# Nanobody variants against ribosomal protein uL23

The target is the bacterial large ribosomal subunit protein uL23: MNKRYSEIIHKPIVTEKSAQMTMNGQYTFEVSKDANKVEIKAAIEQLIKELYPNNKSEVISVNTSATRGRFSRRKRHGRMPKDGKKAIVTIGGDPLELFEA

The starting nanobody, numbered sequentially along its chain, is: QVQLVESGGGVVQPGRSLRLSCAASGFTFSIYYDGWYRQAPGKQRELVAYINSLGSTIRYADSVKGRFTISRDNSKNTMYLQMNSLKPEDTAVYYCARLTFSDSLKLYWGQGTQVTVSS

Structure prediction before any mutation:
């Protein structure tokens, strides 16, 4: 039924640093700019239930920061600005396996 | 095709030592993290230790610091966990894992090996 987590959780961020954090149960996502920590936690819990139903995983904490400013008044530099923020989600229990399609 | 195989588990008395091995085969990635996780009955799986493919980054869970040592021998594609001063609380199934990361995060698991610490 619902698509609510996909409206909040856009994609995993995959870098060497974020991969290292994954070993310790910390996962980095690009999320909707307007999502707060409570909404992000609920979205990840829903994501776990739907995509990892056999995992015994628990969201411990969510920390957020801005990924890009929205101040740019120019859109012609070959990049589309994204409205969003970065969330570092701490998961206890079974690790998650994340793919970017 | 890709494979992680643990060995070295067993039943030991408190205060004794065990050395776990995790042999990797079939992987073509040059950058990755290897780790040991454990899961006790009724508990969530938890990280014990990890080491990067170069051996330059190592981390331990607080509950095992000073007692456990993770290492690797890249000539044998094998990771080790030396577990000293074992306690009943260390009783769990121990899993080795490899995290690869390029355009996605992929986590590979071994089958697990039982470690039981009891008198």
């Amino acid at each position: 039924m619902n698509k609510r987590y996909s409206e909040i959780i856009h994609k995993p961020i995959v870098t060497e640093k974020s991969a290292q954090m994954t070993m310790n149960g910390q996962y980095t996502f690009e999320v909707s700019k307007d999502a707060n920590k409570v909404e992000i936690k609920a979205a990840i819990e829903q994501l776990i239930k739907e995509l990892y139903p056999n995992n015994k995983s628990e969201v411990i904490s969510v920390n957020t920061s801005a990924t890009r400013g929205r101040f740019s008044r120019r859109k012609r530099h070959g990049r589309m600005p994204k409205d969003g923020k970065k969330a570092i989600v701490t998961i206890g229990g079974d690790p998650l396996e994340l793919f970017e399609a | 095709q890709v494979q992680l195989v643990e060995s070295g588990g067993g039943v030991v008395q408190p205060g004794r030592s065990l050395r776990l091995s995790c042999a990797a085969s079939g992987f073509t990635f040059s950058i990755y993290y290897d780790g040991w996780y454990r899961q006790a009955p009724g508990k969530q799986r938890e990280l014990v230790a990890y080491i990067n493919s170069l051996g330059s980054t190592i981390r331990y869970a607080d509950s095992v610091k000073g007692r456990f040592t993770i290492s690797r021998d890249n000539s044998k594609n094998t990771m080790y966990l030396q577990m000293n001063s074992l306690k009943p609380e260390d009783t769990a199934v121990y899993y080795c894992a490899r995290l690869t990361f390029s355009d996605s995060l992929k986590l590979y698991w071994g089958q697990g090996t039982q470690v039981t610490v009891s008198s």

Every structure, gain, loss and neutral effect described here is a computational estimate, not a measurement.

## CDR3 and CDR1 at the target's loops and helix

After K106S, the binder is predicted to hold the target more loosely than the starting design does. In CDR3, K106 forms a salt bridge with target E97 and lies against target F99, whereas the serine variant cannot be placed reliably. A long, positively charged side chain probably suits this acidic loop better.

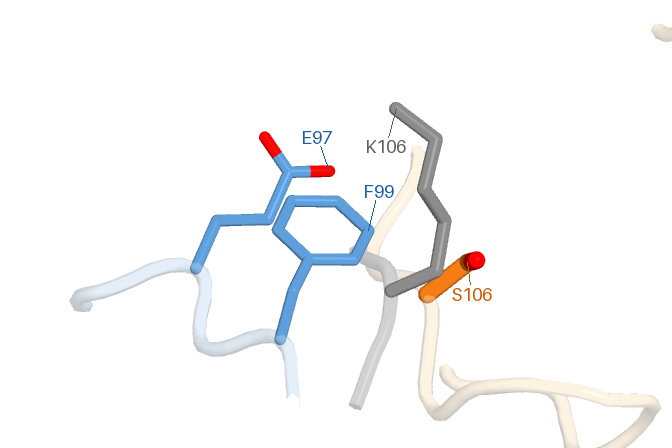
K106S is overlaid on the earlier pose beside target E97 and F99, with the old side chain gray, the new one orange and target residues blue. Here and below, any dashes link polar atoms that lie close in one sampled model; only those that persist from model to model count as bonds in the text.

The Y33H variant's modelled grip is far looser than the starting design's. Y33, in CDR1, rests against Q20 and M23 of the target helix, and with histidine no dependable binding mode emerges. The smaller, more polar ring may cover this surface poorly.

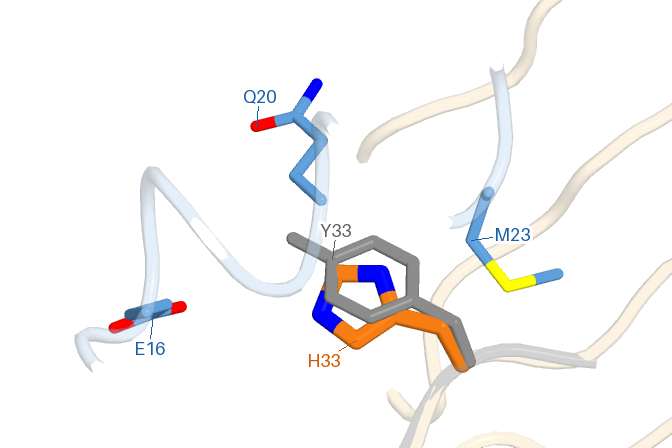
Y33H is overlaid on the earlier pose near target E16, Q20 and M23.

Against the starting design, L107I is predicted to make a poorer binder. L107 in CDR3 contacts target P95, while the isoleucine variant's placement is uncertain. Both residues are hydrophobic, so shape is the likely cause: isoleucine branches closer to the backbone.

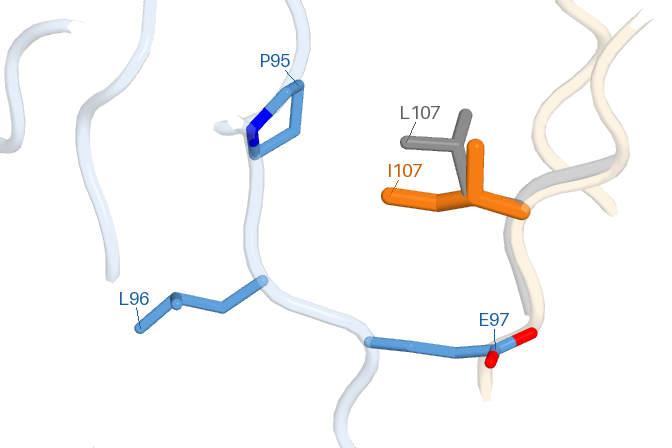
L107I is overlaid on the earlier pose beside target P95, L96 and E97.

After F101Y, the binder is expected to hold on more tightly than the starting design does. F101 in CDR3 lies against target E16 and A19. Tyrosine keeps these contacts, reaches target T15 and forms a hydrogen bond to E16, suggesting that a polar tip suits the start of the helix. This variant becomes the current lead.

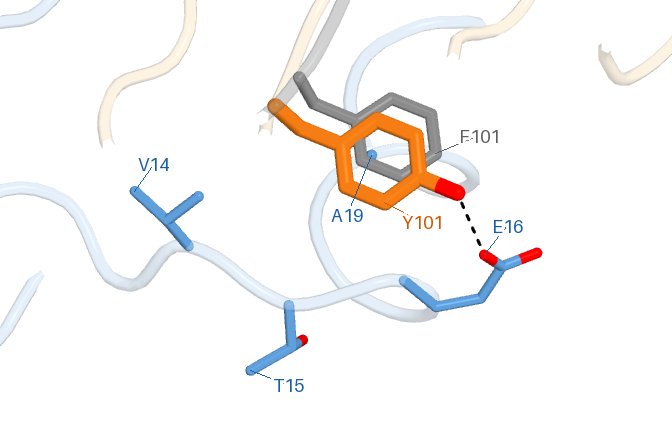
F101Y is shown with target V14, T15, E16 and A19.

## CDR1 against the helix

The Y33F variant's predicted grip is looser than the current lead's. In that lead, Y33 forms a hydrogen bond to target E16 and lies across E16, A19, Q20 and M23. With phenylalanine, the binder docks differently and F33 meets target L98 instead. The hydroxyl may help position the ring on the helix.

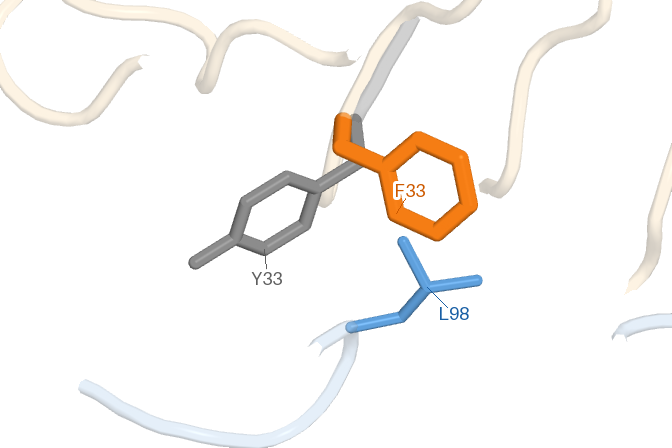
Y33F is shown near target L98, with the earlier binder overlaid on the new pose.

Against the current lead, Y33V is predicted to make a much poorer binder. Valine offers neither the ring that covers the helix nor the hydroxyl that reaches target E16, and the variant has no well-defined placement. It is probably too short to span this surface.

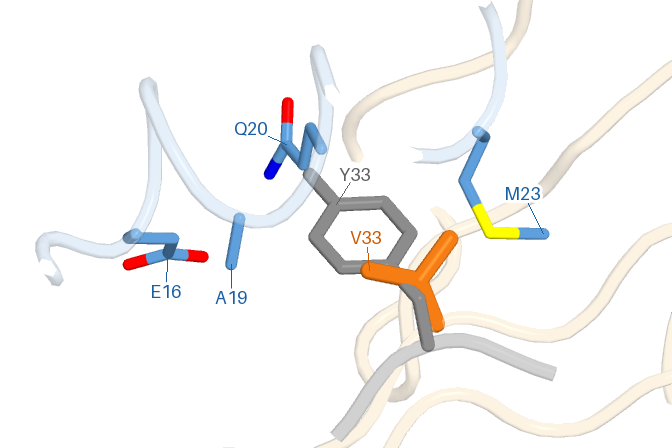
Y33V is shown with target E16, A19, Q20 and M23.

After Y33E, the binder is computed to hold on far more loosely than the current lead does. No reliable arrangement replaces the tyrosine's contacts with the helix. Losing the ring while bringing a negative charge near target E16 plausibly accounts for this, and Y33 stays.

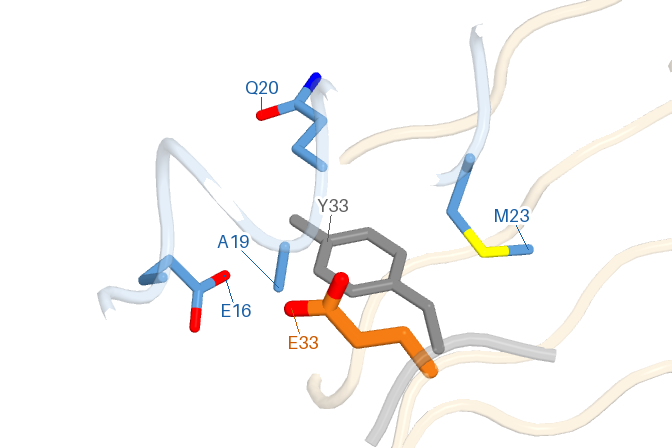
Y33E is overlaid on the earlier pose near target E16, A19, Q20 and M23.

## CDR3 along the target's loops

The K106E variant's modelled grip is looser than before. Although K106 only grazes target E97 and L98 in the current lead, reversing its charge yields a different docking, in which E106 touches target S6 and forms a hydrogen bond to it. Repulsion from the acidic loop may disfavor the original arrangement.

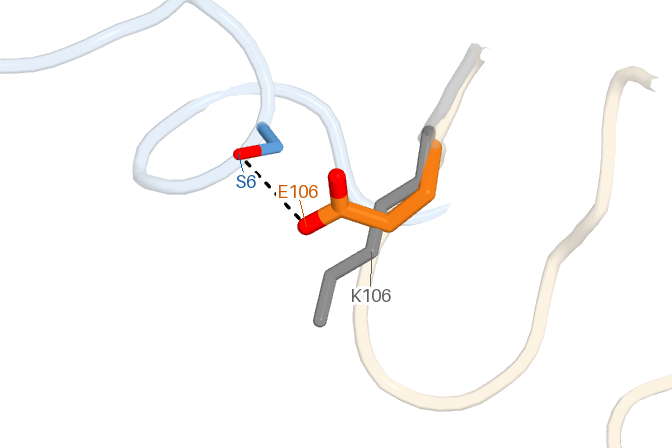
K106E is shown near target S6, with the earlier binder overlaid on the new pose.

Against the current lead, L105F is predicted to leave binding essentially unchanged. L105 contacts target V14 and A19 and shares a backbone hydrogen bond with target F99. Phenylalanine keeps V14 and A19 and adds target S18, while binder Y101 gains contact with V14, but the backbone bond is absent. These changes may offset one another, and leucine is retained.

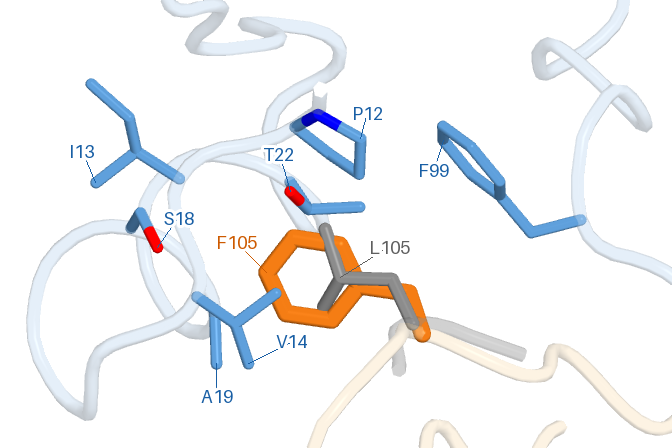
L105F is shown among target residues including V14, S18, A19 and F99.

After L107F, the binder is predicted to hold on more tightly than the current lead does. Leucine contacts only target P95, whereas phenylalanine also reaches T22 and M23 on the helix. The larger ring appears to bridge loop and helix, burying more nonpolar surface. L107F joins F101Y in the current lead.

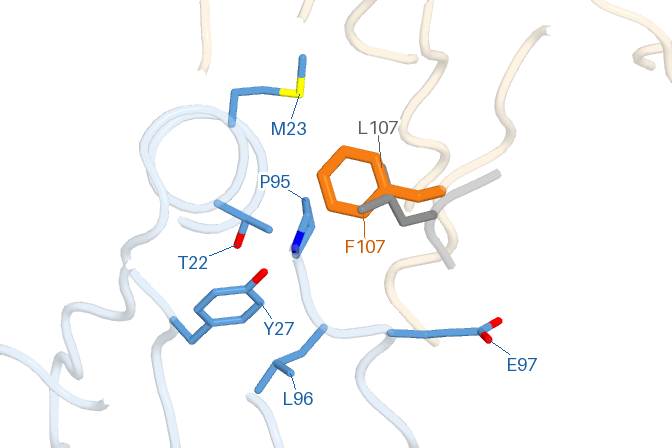
L107F is shown among target residues including T22, M23 and P95.

The K106R variant's computed grip is about as tight as before. In the current lead, K106 makes a salt bridge with target E97. Arginine instead rests against target L98, and binder Y33 loses its contact with target E16. That particular salt bridge therefore seems dispensable when the side chain remains long and positive. Lysine stays.

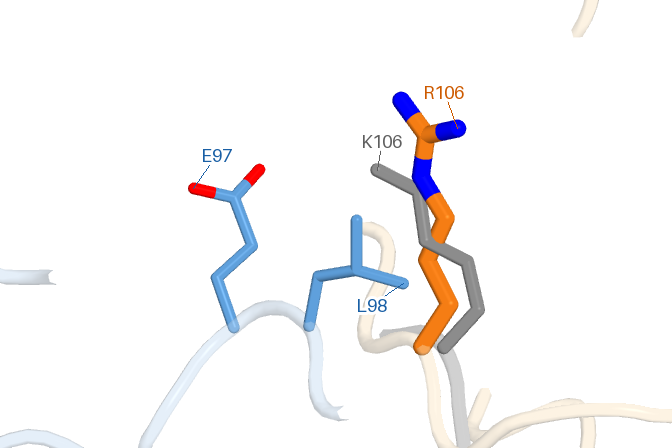
K106R is shown with target E97 and L98.

Against the current lead, S102V is predicted to give an equivalent binder. Serine and valine both merely brush target V14, so the added nonpolar surface probably has little to engage. The replacement is not carried forward.

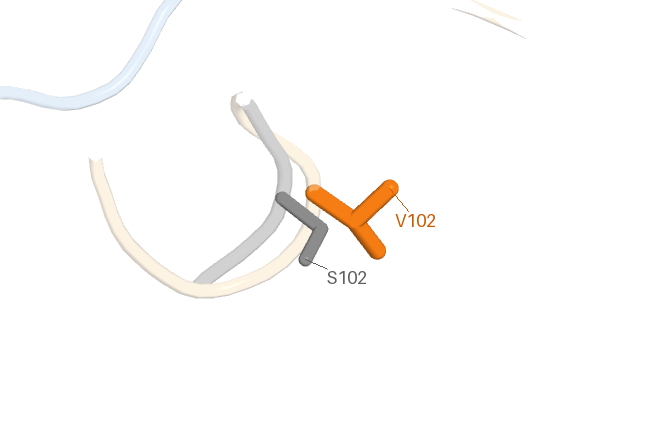
S102V is shown with no target residue close enough to draw.

## CDR1 and CDR2

After I31N, the binder is expected to hold on more tightly than the current lead does. Neither isoleucine nor asparagine at this CDR1 position touches the target consistently, so the contacts do not explain the gain. I31N is carried forward with F101Y and L107F.

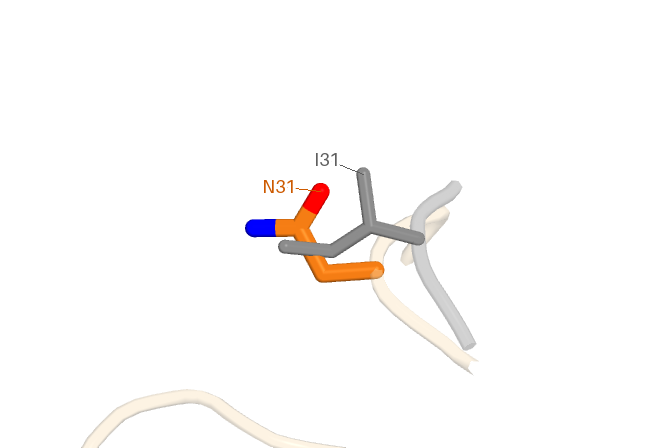
I31N is shown with no target residue near enough to appear.

The Y50W variant's predicted grip is not appreciably tighter or looser than before. Y50 in CDR2 lies against target Q20 and M23 and forms a hydrogen bond to Q20. Tryptophan preserves the packing but bonds to target N24, while binder Y33 picks up a hydrogen bond to Q20. Either aromatic donor seems to serve, and tyrosine is kept.

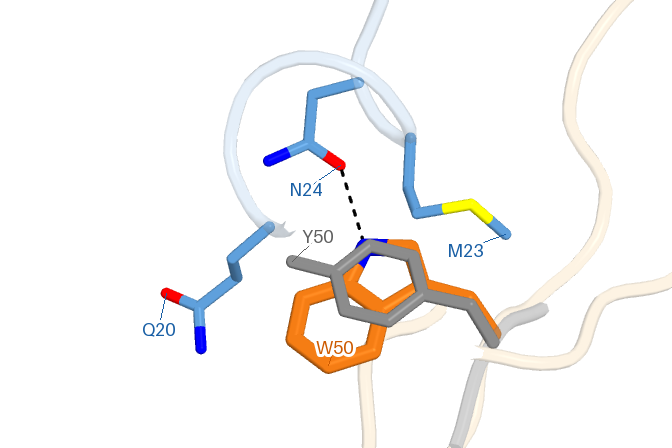
Y50W is shown with target Q20, M23 and N24.

## The middle of CDR3

Against the current lead, S104P is predicted to make a poorer binder. S104 sits against target F99, whereas proline maintains no lasting contact with the target. Proline also restricts the backbone and removes an amide hydrogen, which may disturb the shape of CDR3. Serine is retained.

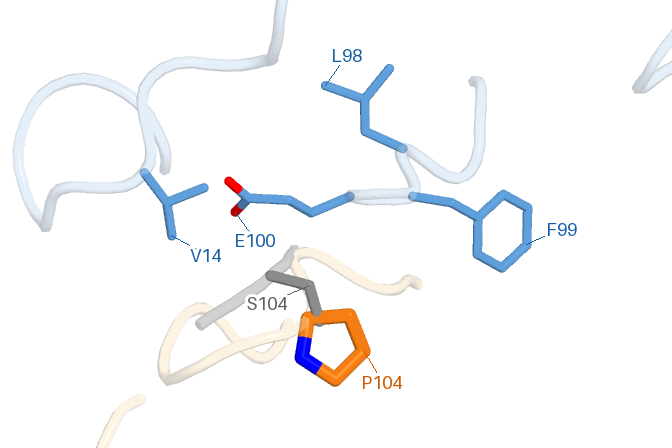
S104P is shown with target V14, L98, F99 and E100.

After Y101D, the binder is modelled to hold on far more loosely than the current lead does. In that lead, Y101 covers target T15, E16 and A19, though without its earlier hydrogen bond. The aspartate variant has no trustworthy placement, probably because it gives up the ring and puts a negative charge beside E16.

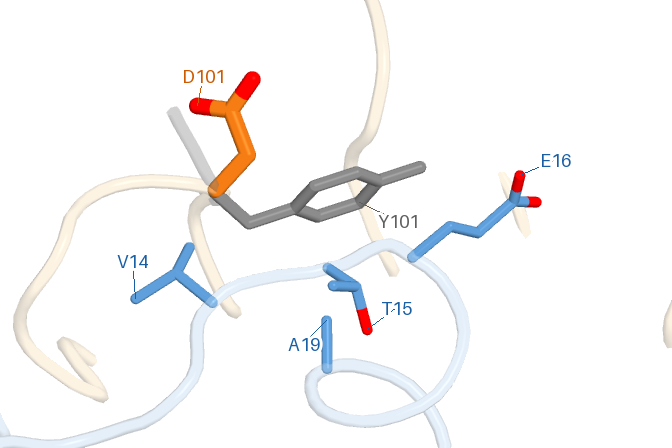
Y101D is overlaid on the earlier pose near target V14, T15, E16 and A19.

## The whole interface

The highest-ranked design combines I31N, F101Y and L107F: QVQLVESGGGVVQPGRSLRLSCAASGFTFSNYYDGWYRQAPGKQRELVAYINSLGSTIRYADSVKGRFTISRDNSKNTMYLQMNSLKPEDTAVYYCARLTYSDSLKFYWGQGTQVTVSS

It is predicted to bind far better than the starting design, with moderate confidence in the modelled interface.

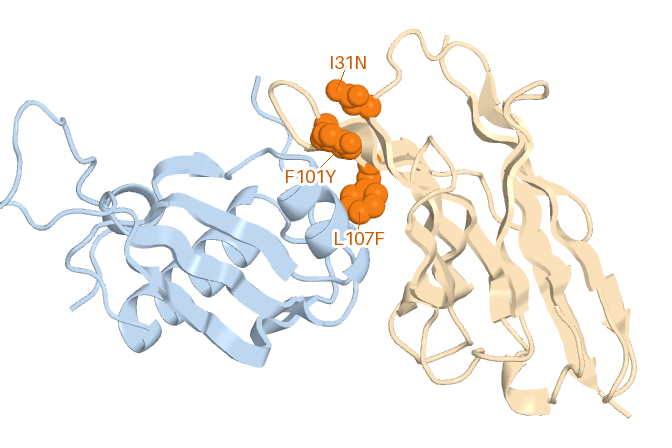
The final complex shows the target in pale blue and the binder in pale orange, with the side chains changed by I31N, F101Y and L107F as orange spheres.

The predictions favor aromatic coverage of the target helix from E16 to N24. Tyrosine is the best residue tried at binder positions 33 and 101, although neither keeps its hydrogen bond to E16 in the final model. Position 50 accepts tyrosine or tryptophan. Binder Y37, L47 and L99 also meet the helix, but their preferences are untested.

Along the target loop from G93 to F99, the predictions favor phenylalanine at binder position 107, linking target P95 to the helix, and a long, positive side chain at 106, near target E97. Position 105 takes either hydrophobic residue tried, leucine or phenylalanine, against target V14 and A19. Binder Q44 and W109, never varied, contact target G93 and P95 respectively. Outside the direct contacts, asparagine is preferred to isoleucine at binder position 31, for reasons that remain unclear.

The predictions disfavor acidic residues at binder positions 33, 101 and 106, each of which sits near a target glutamate. They also argue against smaller side chains at 33 and 106, isoleucine at 107 and proline at 104.